# Shaping a nanobody against a DUF192 protein

The target is a DUF192 domain-containing protein from Methylophilus, and the sequence here may be just one domain of it.

Target: MKVMILHSQRTIVSTLNVAEGYFSRLRGLMFRKALNSGEGLLIKPCKQIHTHFMRFPIDAIFMDHKNVVIHIEHGLRPWKITPFYKQALSVLEVNQGCAVDINLGDTLEIVK

Starting nanobody: QVQLVESGGGSVQPGESLRLSCQASGRNSNLPVMAWYRQAPGKQRELVARIAYNGNTDYGDSAWGRFTISRDNTRNTVYLQMTSLNVEDTAVYYCNGIGFPYDDDGGFAEYWGRGTQVTVSS

Backbone model:
């Protein structure tokens, strides 16, 4: 699965993993040494994340039920807790810098 | 939903040891991340140590080789073994944990115990 920016058709994630279970959503990217190039983790449902026990910074993209971007944490470092975003339904976690071309209000599209 | 109860605090002399315990109870009480914090009089609360469900640990500057965090997942209990205590370790020690509440709405809950006093004096 891939993630693309709808308006530009740019691929931002080429290998998408999805976390929907209780433990997988809490674990997220904990303990990993890195995300591979083009790799992303979609956490759903999700309105808030923590980065405890993470080993690298990330960009975290918060989206509503229509995959419209409502907030982006650029370069979110380990050992942080984000605010709770009521309108969020999911969060896409990618390598730091991968969200630079994404703006609030953009729609992200998940494509097979 | 989750309750955290600390025990094991008390008064000791410099150089002595104490073992703190924190038992988690309630629904979804097997928390993926648990921690000890402390707050000395007139100071901000500071991290002492964190531990994940898989046993991985992270230590704050104050622990610096003297304190060991551990957990027993079968008893939902987290421990802080403190050695070589000195007067600067006098503080209220708080248990902390992170998990999803029972009504999982996509957020998480942060839980705090009421604290246990540790006093180091001669």

The site spans a helical stretch around target Tyr22 to Arg27, a strand from Gln48 to His50, and loops bearing Phe31, Phe53 and Trp79. Every structure and outcome here is computed, with nothing measured at the bench.

Numbering runs sequentially along each chain, without an antibody scheme. All edits are in the nanobody, mostly in its binding loops, CDR1 to CDR3. Each mutant is built on and compared with the working design, the best so far.

## CDR3 and the target helix

Phe100 in CDR3 rests on target Tyr22, Arg25 and Leu26. What happens when F100L removes its ring?

Prediction: The mutant ranks about level, and the starting design stays. Leu100 keeps target Tyr22 and Leu26 but loses Arg25. Nearby, Ile98 takes over from Phe108 against target Ile81, and Gly106 gains a backbone hydrogen bond to target Gln48. An aromatic ring seems dispensable here.

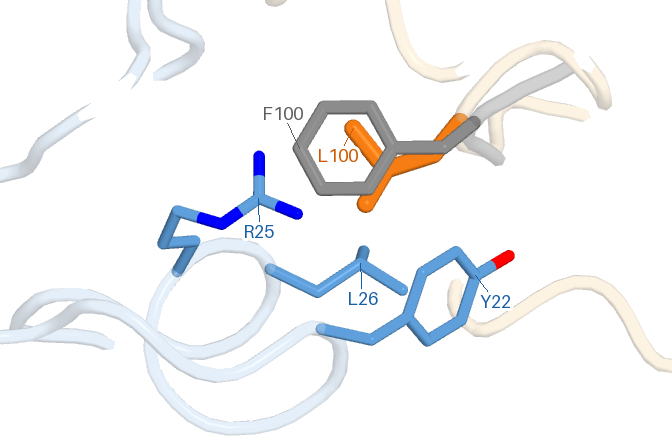
F100L beside target Tyr22, Arg25 and Leu26, with the old side chain gray, the new one orange and target residues blue. Only one of the repeated predictions is pictured each time, with dashes for its possible hydrogen bonds; some don't hold up in repeat predictions, and the text doesn't count them.

## CDR2 and CDR3 across the aromatic surface

In CDR2, Arg50 lies against target Phe53 and Trp79, and Asn54 against Phe31. In CDR3, Ile98 grazes target His52 and Ile81, while Asp104 forms a salt bridge with Arg25. How do R50W, N54D, I98P and D104W fare together?

Prediction: They rank far lower, with no reliable pose from which to read contacts. Tryptophan cannot keep the salt bridge and proline may distort CDR3, but no single edit can be blamed.

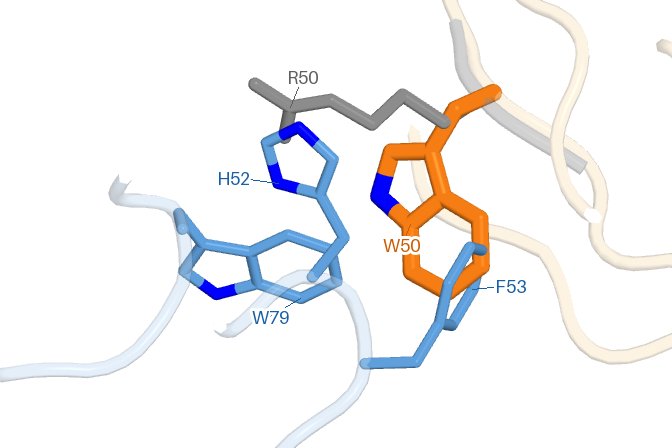
R50W, overlaid on the working design's pose, with target His52, Phe53 and Trp79.

Ile51 only brushes target Phe53, Asp58 sits against Phe53 and Trp79, Asp104 pairs with Arg25, and Glu110 has no steady partner. What comes of I51L, D58L, D104Y and E110W?

Prediction: This mutant falls far lower, and its placement is uncertain. It strips away three negative charges, including the salt-bridging one, any of which could matter.

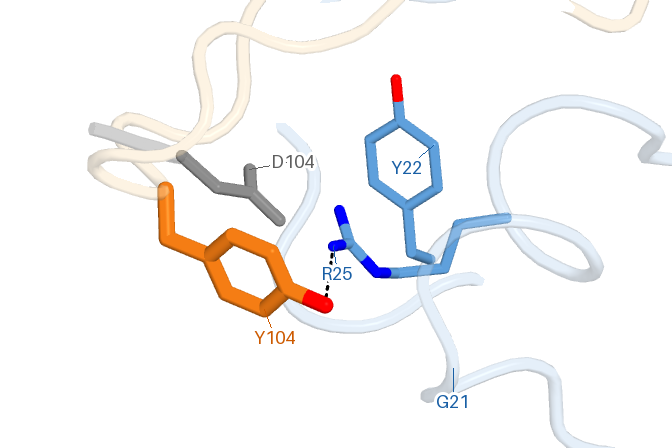
D104Y near target Gly21, Tyr22 and Arg25.

Ile51 and Thr57 both lie at the fringe of target Phe53. What do I51P and T57P do?

Prediction: The pair ranks far lower and finds no dependable pose. Proline lacks a backbone hydrogen-bond donor, so it may disrupt the strands that support CDR2.

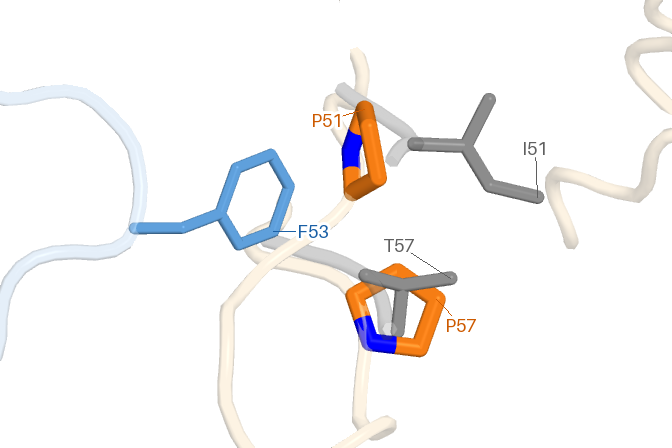
I51P and T57P, overlaid on the working design's pose, with target Phe53.

Asn54 leans on target Phe31. How does a hydrophobic replacement, N54V, compare?

Prediction: It ranks lower, leaving the binding arrangement unclear. Valine might suit a phenyl ring, but asparagine adopts tight-turn geometries that branched side chains resist. The loop's shape may be what matters here.

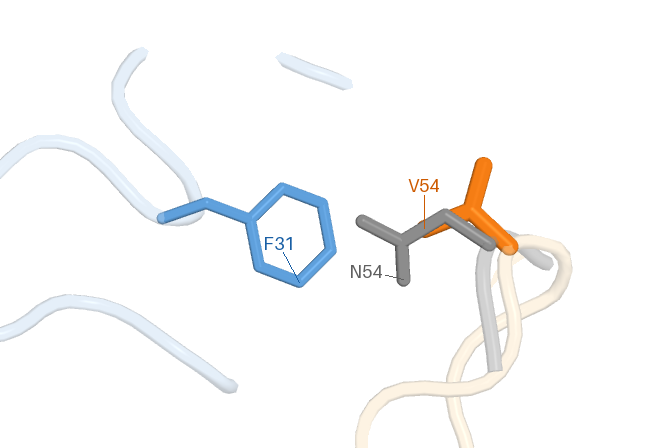
N54V next to target Phe31.

Asp105 in CDR3 makes only glancing contact with target Lys47 and Phe84. What is the effect of D105L?

Prediction: The ranking is essentially unchanged, and the edit is not kept. Leu105 merely skims target Lys47, so the hydrophobic side chain apparently finds little to bury itself against.

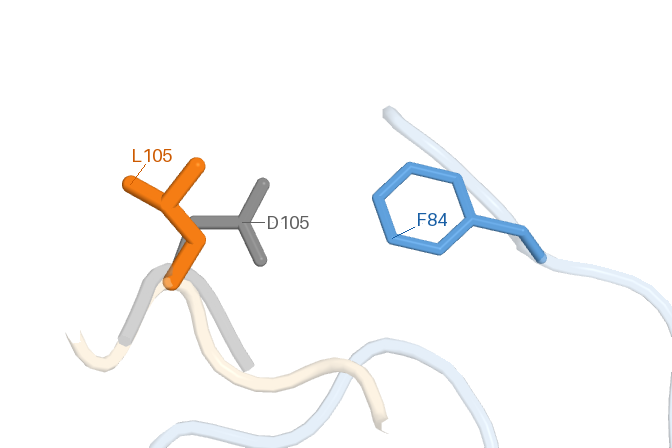
D105L near target Phe84.

Arg50 and Asp58 share target Phe53 and Trp79, and Asn54 meets Phe31. Phe108 touches target Gln48 and Ile81, with a backbone hydrogen bond to Gln48. Where do R50T, N54L, D58I and F108W land?

Prediction: Lower, and without a trustworthy pose. Replacing Asn54 has already cost something alone, though the remodelled CDR2 surface or the bulky tryptophan could also contribute.

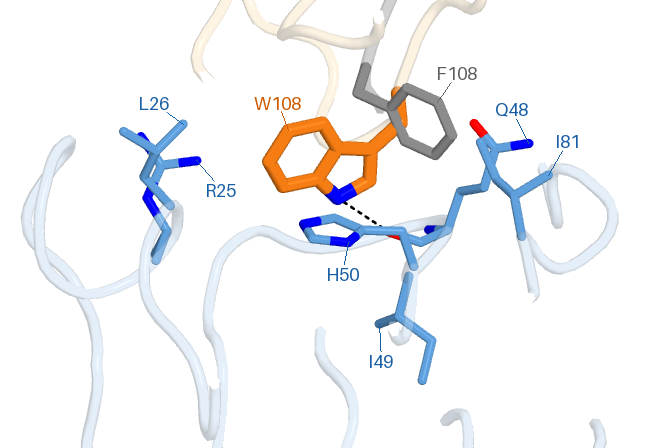
F108W among target Arg25, Leu26, Gln48, Ile49, His50 and Ile81.

Asn56 contacts both target Phe31 and Phe53. What follows from N56M?

Prediction: The mutant holds about the same rank and is set aside. Met56 reaches the same rings, suggesting that this position does not depend on asparagine's polar amide.

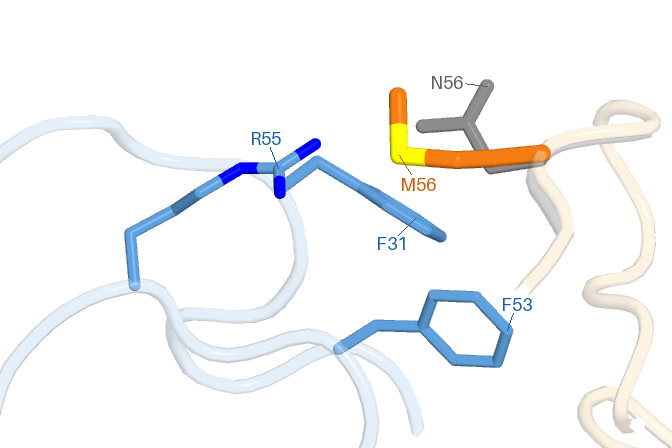
N56M with target Phe31, Phe53 and Arg55.

Pro32 in CDR1 touches target Leu26, Ile51 grazes Phe53, Ala52 nestles against Phe31 and Phe53, and Phe108 meets Gln48 and Ile81. What about P32F, I51Y, A52I and F108T?

Prediction: Together they rank far lower, and the complex is poorly defined. Three side chains grow and may crowd their surroundings, while threonine offers less hydrophobic surface. These effects cannot be separated.

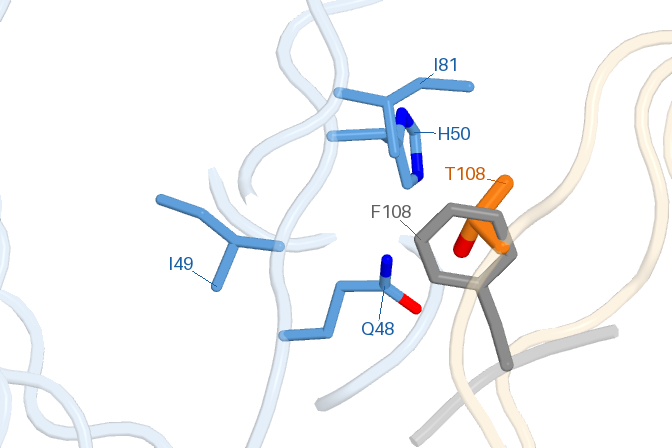
F108T beside target Gln48, Ile49, His50 and Ile81.

Ile51 has just its faint contact with target Phe53. What does I51E do alone?

Prediction: A lower rank results, with no convincing pose. In nanobodies this position usually faces the core beneath CDR2, where a charge would probably be unwelcome.

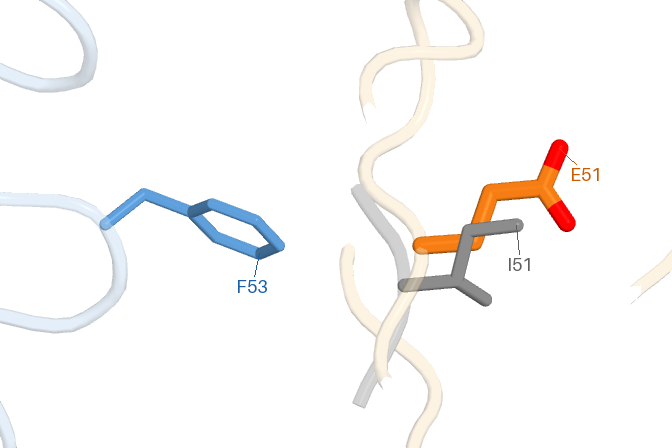
I51E near target Phe53.

Asn28 in CDR1 brushes target Tyr22, Tyr53 and Asn54 rest on Phe31, and Gly106 makes a backbone hydrogen bond with Lys47. How do N28V, Y53W, N54D and G106T perform?

Prediction: The combination ranks lower and cannot be placed with confidence. Threonine may restrict a backbone that needs glycine's freedom, but Asn54 has changed again too.

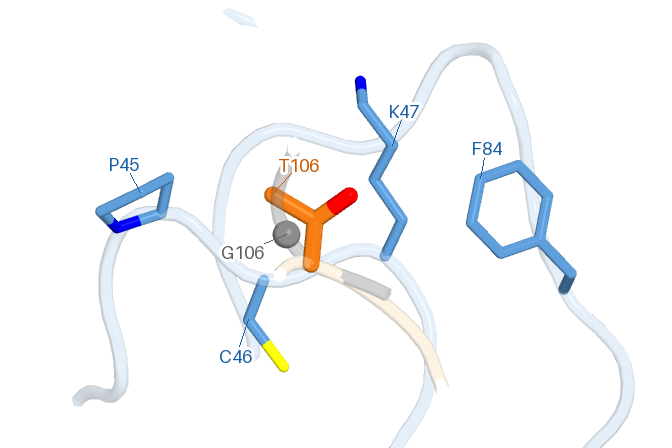
G106T near target Pro45, Cys46, Lys47 and Phe84.

Tyr53 meets target Phe31, and Phe100 covers Tyr22, Arg25 and Leu26. Gly106 bonds to target Lys47, while Gly107 skirts Gln48 and Phe84. What happens with Y53R, F100M, G106R and G107I?

Prediction: This mutant also ranks lower, its pose unresolved. Losing both glycines could stiffen CDR3, and Arg106 would bring positive charge near target Lys47. Neither idea is tested separately.

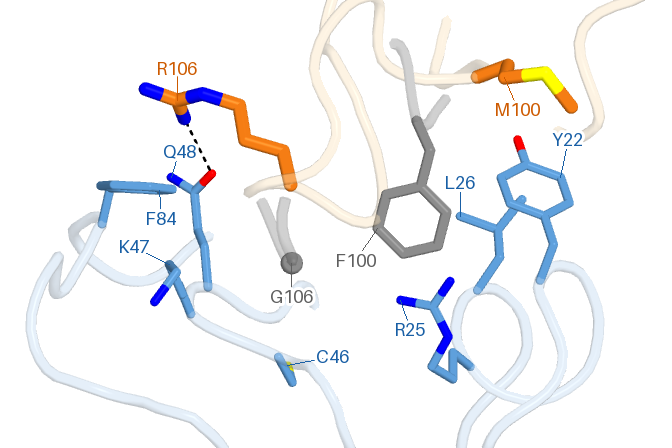
G106R and F100M with target Tyr22, Arg25, Leu26, Lys47 and Gln48.

Ile51 barely reaches target Phe53, whereas Phe100 sits on Tyr22, Arg25 and Leu26. How does I51F with F100D compare?

Prediction: It drops far lower, with no credible pose. Aspartate could in principle pair with target Arg25, but it suits the hydrophobic Leu26 poorly. A ring at 51 may separately disturb CDR2.

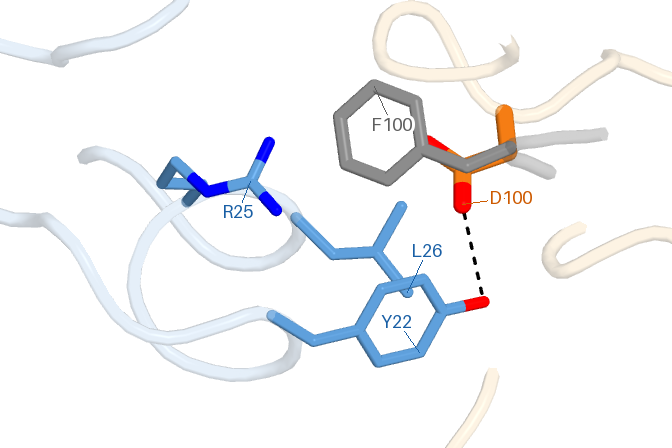
F100D facing target Tyr22, Arg25 and Leu26.

## The central strand and its flanking contacts

Ile98 lightly touches target His52 and Ile81, and Phe100 again lies on Tyr22, Arg25 and Leu26. What do I98L and F100M achieve?

Prediction: The mutant ranks higher and becomes the working design. Leu98 packs against target His50, His52 and Ile81, while Met100 holds Tyr22 and Leu26. Gly106 adds a backbone hydrogen bond to target Gln48, and Phe108 leaves Ile81. Leucine branches farther from the backbone than isoleucine, which may fit this spot better, though the two edits share the credit.

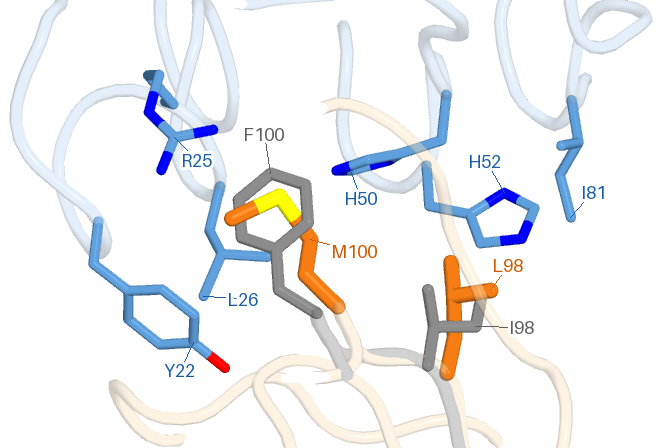
F100M and I98L with target Tyr22, Arg25, Leu26, His50, His52 and Ile81.

In this working design, Ile51 still only grazes target Phe53. What does I51Y do by itself?

Prediction: It ranks far lower. Tyr51 comes no more firmly onto target Phe53; Val33 loses target His52, and Met100 gains Arg25. These small shifts hardly explain the fall. Every mutant changing position 51 has ranked lower, consistent with isoleucine supporting the nanobody's own structure.

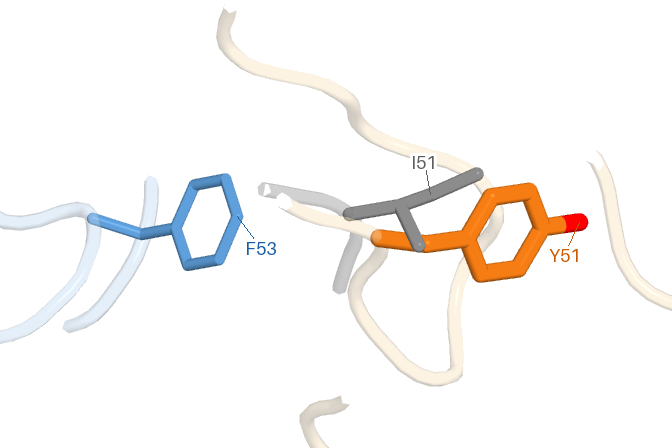
I51Y near target Phe53.

Arg50 lies on target Phe53 and Trp79, and Asp105 now skims Pro45 and Lys47. Where do R50N and D105G leave the design?

Prediction: The pair ranks lower. Asn50 keeps both aromatic partners, and Gly105 brushes target Lys47 and Phe84, so the contacts give no clear cause. Arginine's long chain and flat, charged tip may suit those rings better, or glycine may loosen CDR3.

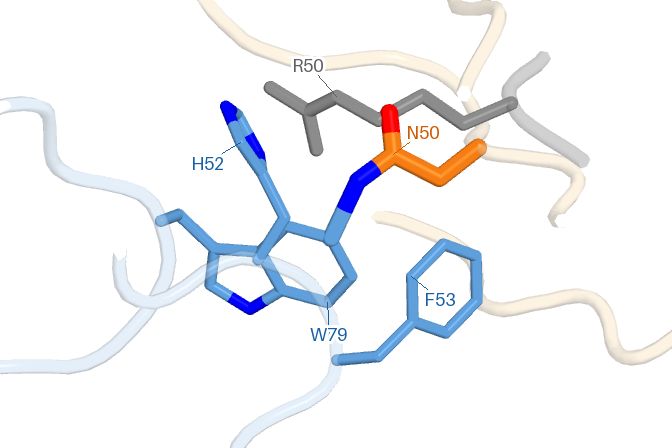
R50N with target His52, Phe53 and Trp79.

Phe108 now lies along target Gln48, Ile49 and His50, with its backbone hydrogen bond to Gln48. What is the result of F108L?

Prediction: This single edit ranks higher and is carried forward. Leu108 preserves the bond and the same neighbours, while Met100 picks up target Arg25. The smaller, still hydrophobic side chain may let CDR3 settle between strand and helix.

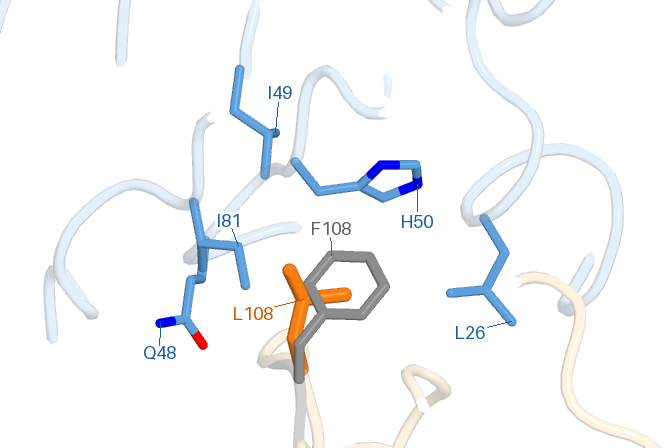
F108L among target Leu26, Gln48, Ile49, His50 and Ile81.

Pro32 touches target Leu26, Asn56 meets Phe31 and Phe53, Thr57 grazes Phe53, and Asp58 contacts Phe53 and Trp79. How do P32I, N56Y, T57S and D58A fare?

Prediction: The mutant ranks higher, and all four edits enter the working design. Ile32 spreads across target Leu26, Arg27 and Met30. Tyr56 sets a ring against target Phe31 and Phe53, Ser57 stays peripheral, and Ala58 keeps only Trp79. Broader hydrophobic packing and less charge beside the aromatics are plausible reasons, but no edit is isolated.

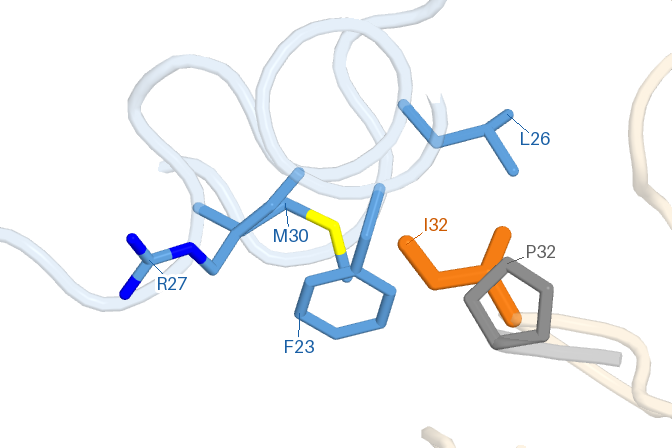
P32I with target Phe23, Leu26, Arg27 and Met30.

## The whole interface

The best design carries P32I, N56Y, T57S, D58A, I98L, F100M and F108L. It ranks far higher than the start, and its predicted interface is confident.

Final nanobody: QVQLVESGGGSVQPGESLRLSCQASGRNSNLIVMAWYRQAPGKQRELVARIAYNGYSAYGDSAWGRFTISRDNTRNTVYLQMTSLNVEDTAVYYCNGLGMPYDDDGGLAEYWGRGTQVTVSS

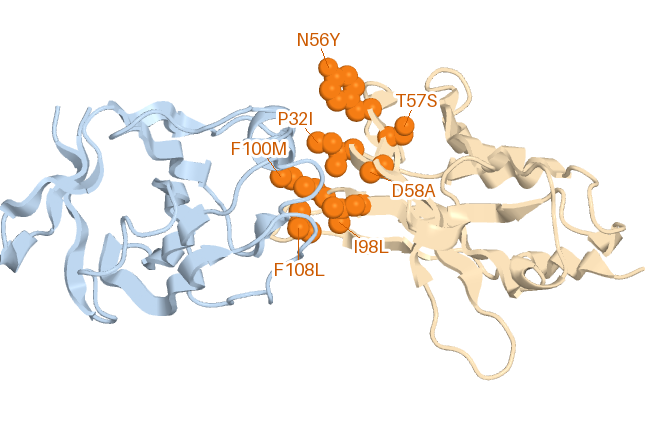
The final complex, with the target pale blue, the nanobody pale orange and side chains that differ from the start as orange spheres.

Along the target helix, the predictions favor aliphatic side chains at nanobody positions 32 and 100, both against target Leu26. Polar contacts accompany them: Asp104 forms its salt bridge with target Arg25, and Asn28 hydrogen-bonds to Tyr22.

At the target strand, they favor leucines at 98 and 108 beside target His50, with the clearest evidence for Leu108. The backbones of Gly106 and Leu108 fasten CDR3 to target Lys47 and Gln48.

Over target Phe31, Phe53 and Trp79, the favored surface mixes small residues (Val33, Ala52, Ala58) with broad ones (Arg50, Tyr53, Tyr56), and retains Asn54.

The predictions argue most directly against replacing Ile51, despite its scant target contact, and against valine at 54. With less certainty, since these edits came in groups, they discourage prolines flanking CDR2, larger residues in place of the CDR3 glycines, a charge at 100, and the loss of Arg50 or Asp104.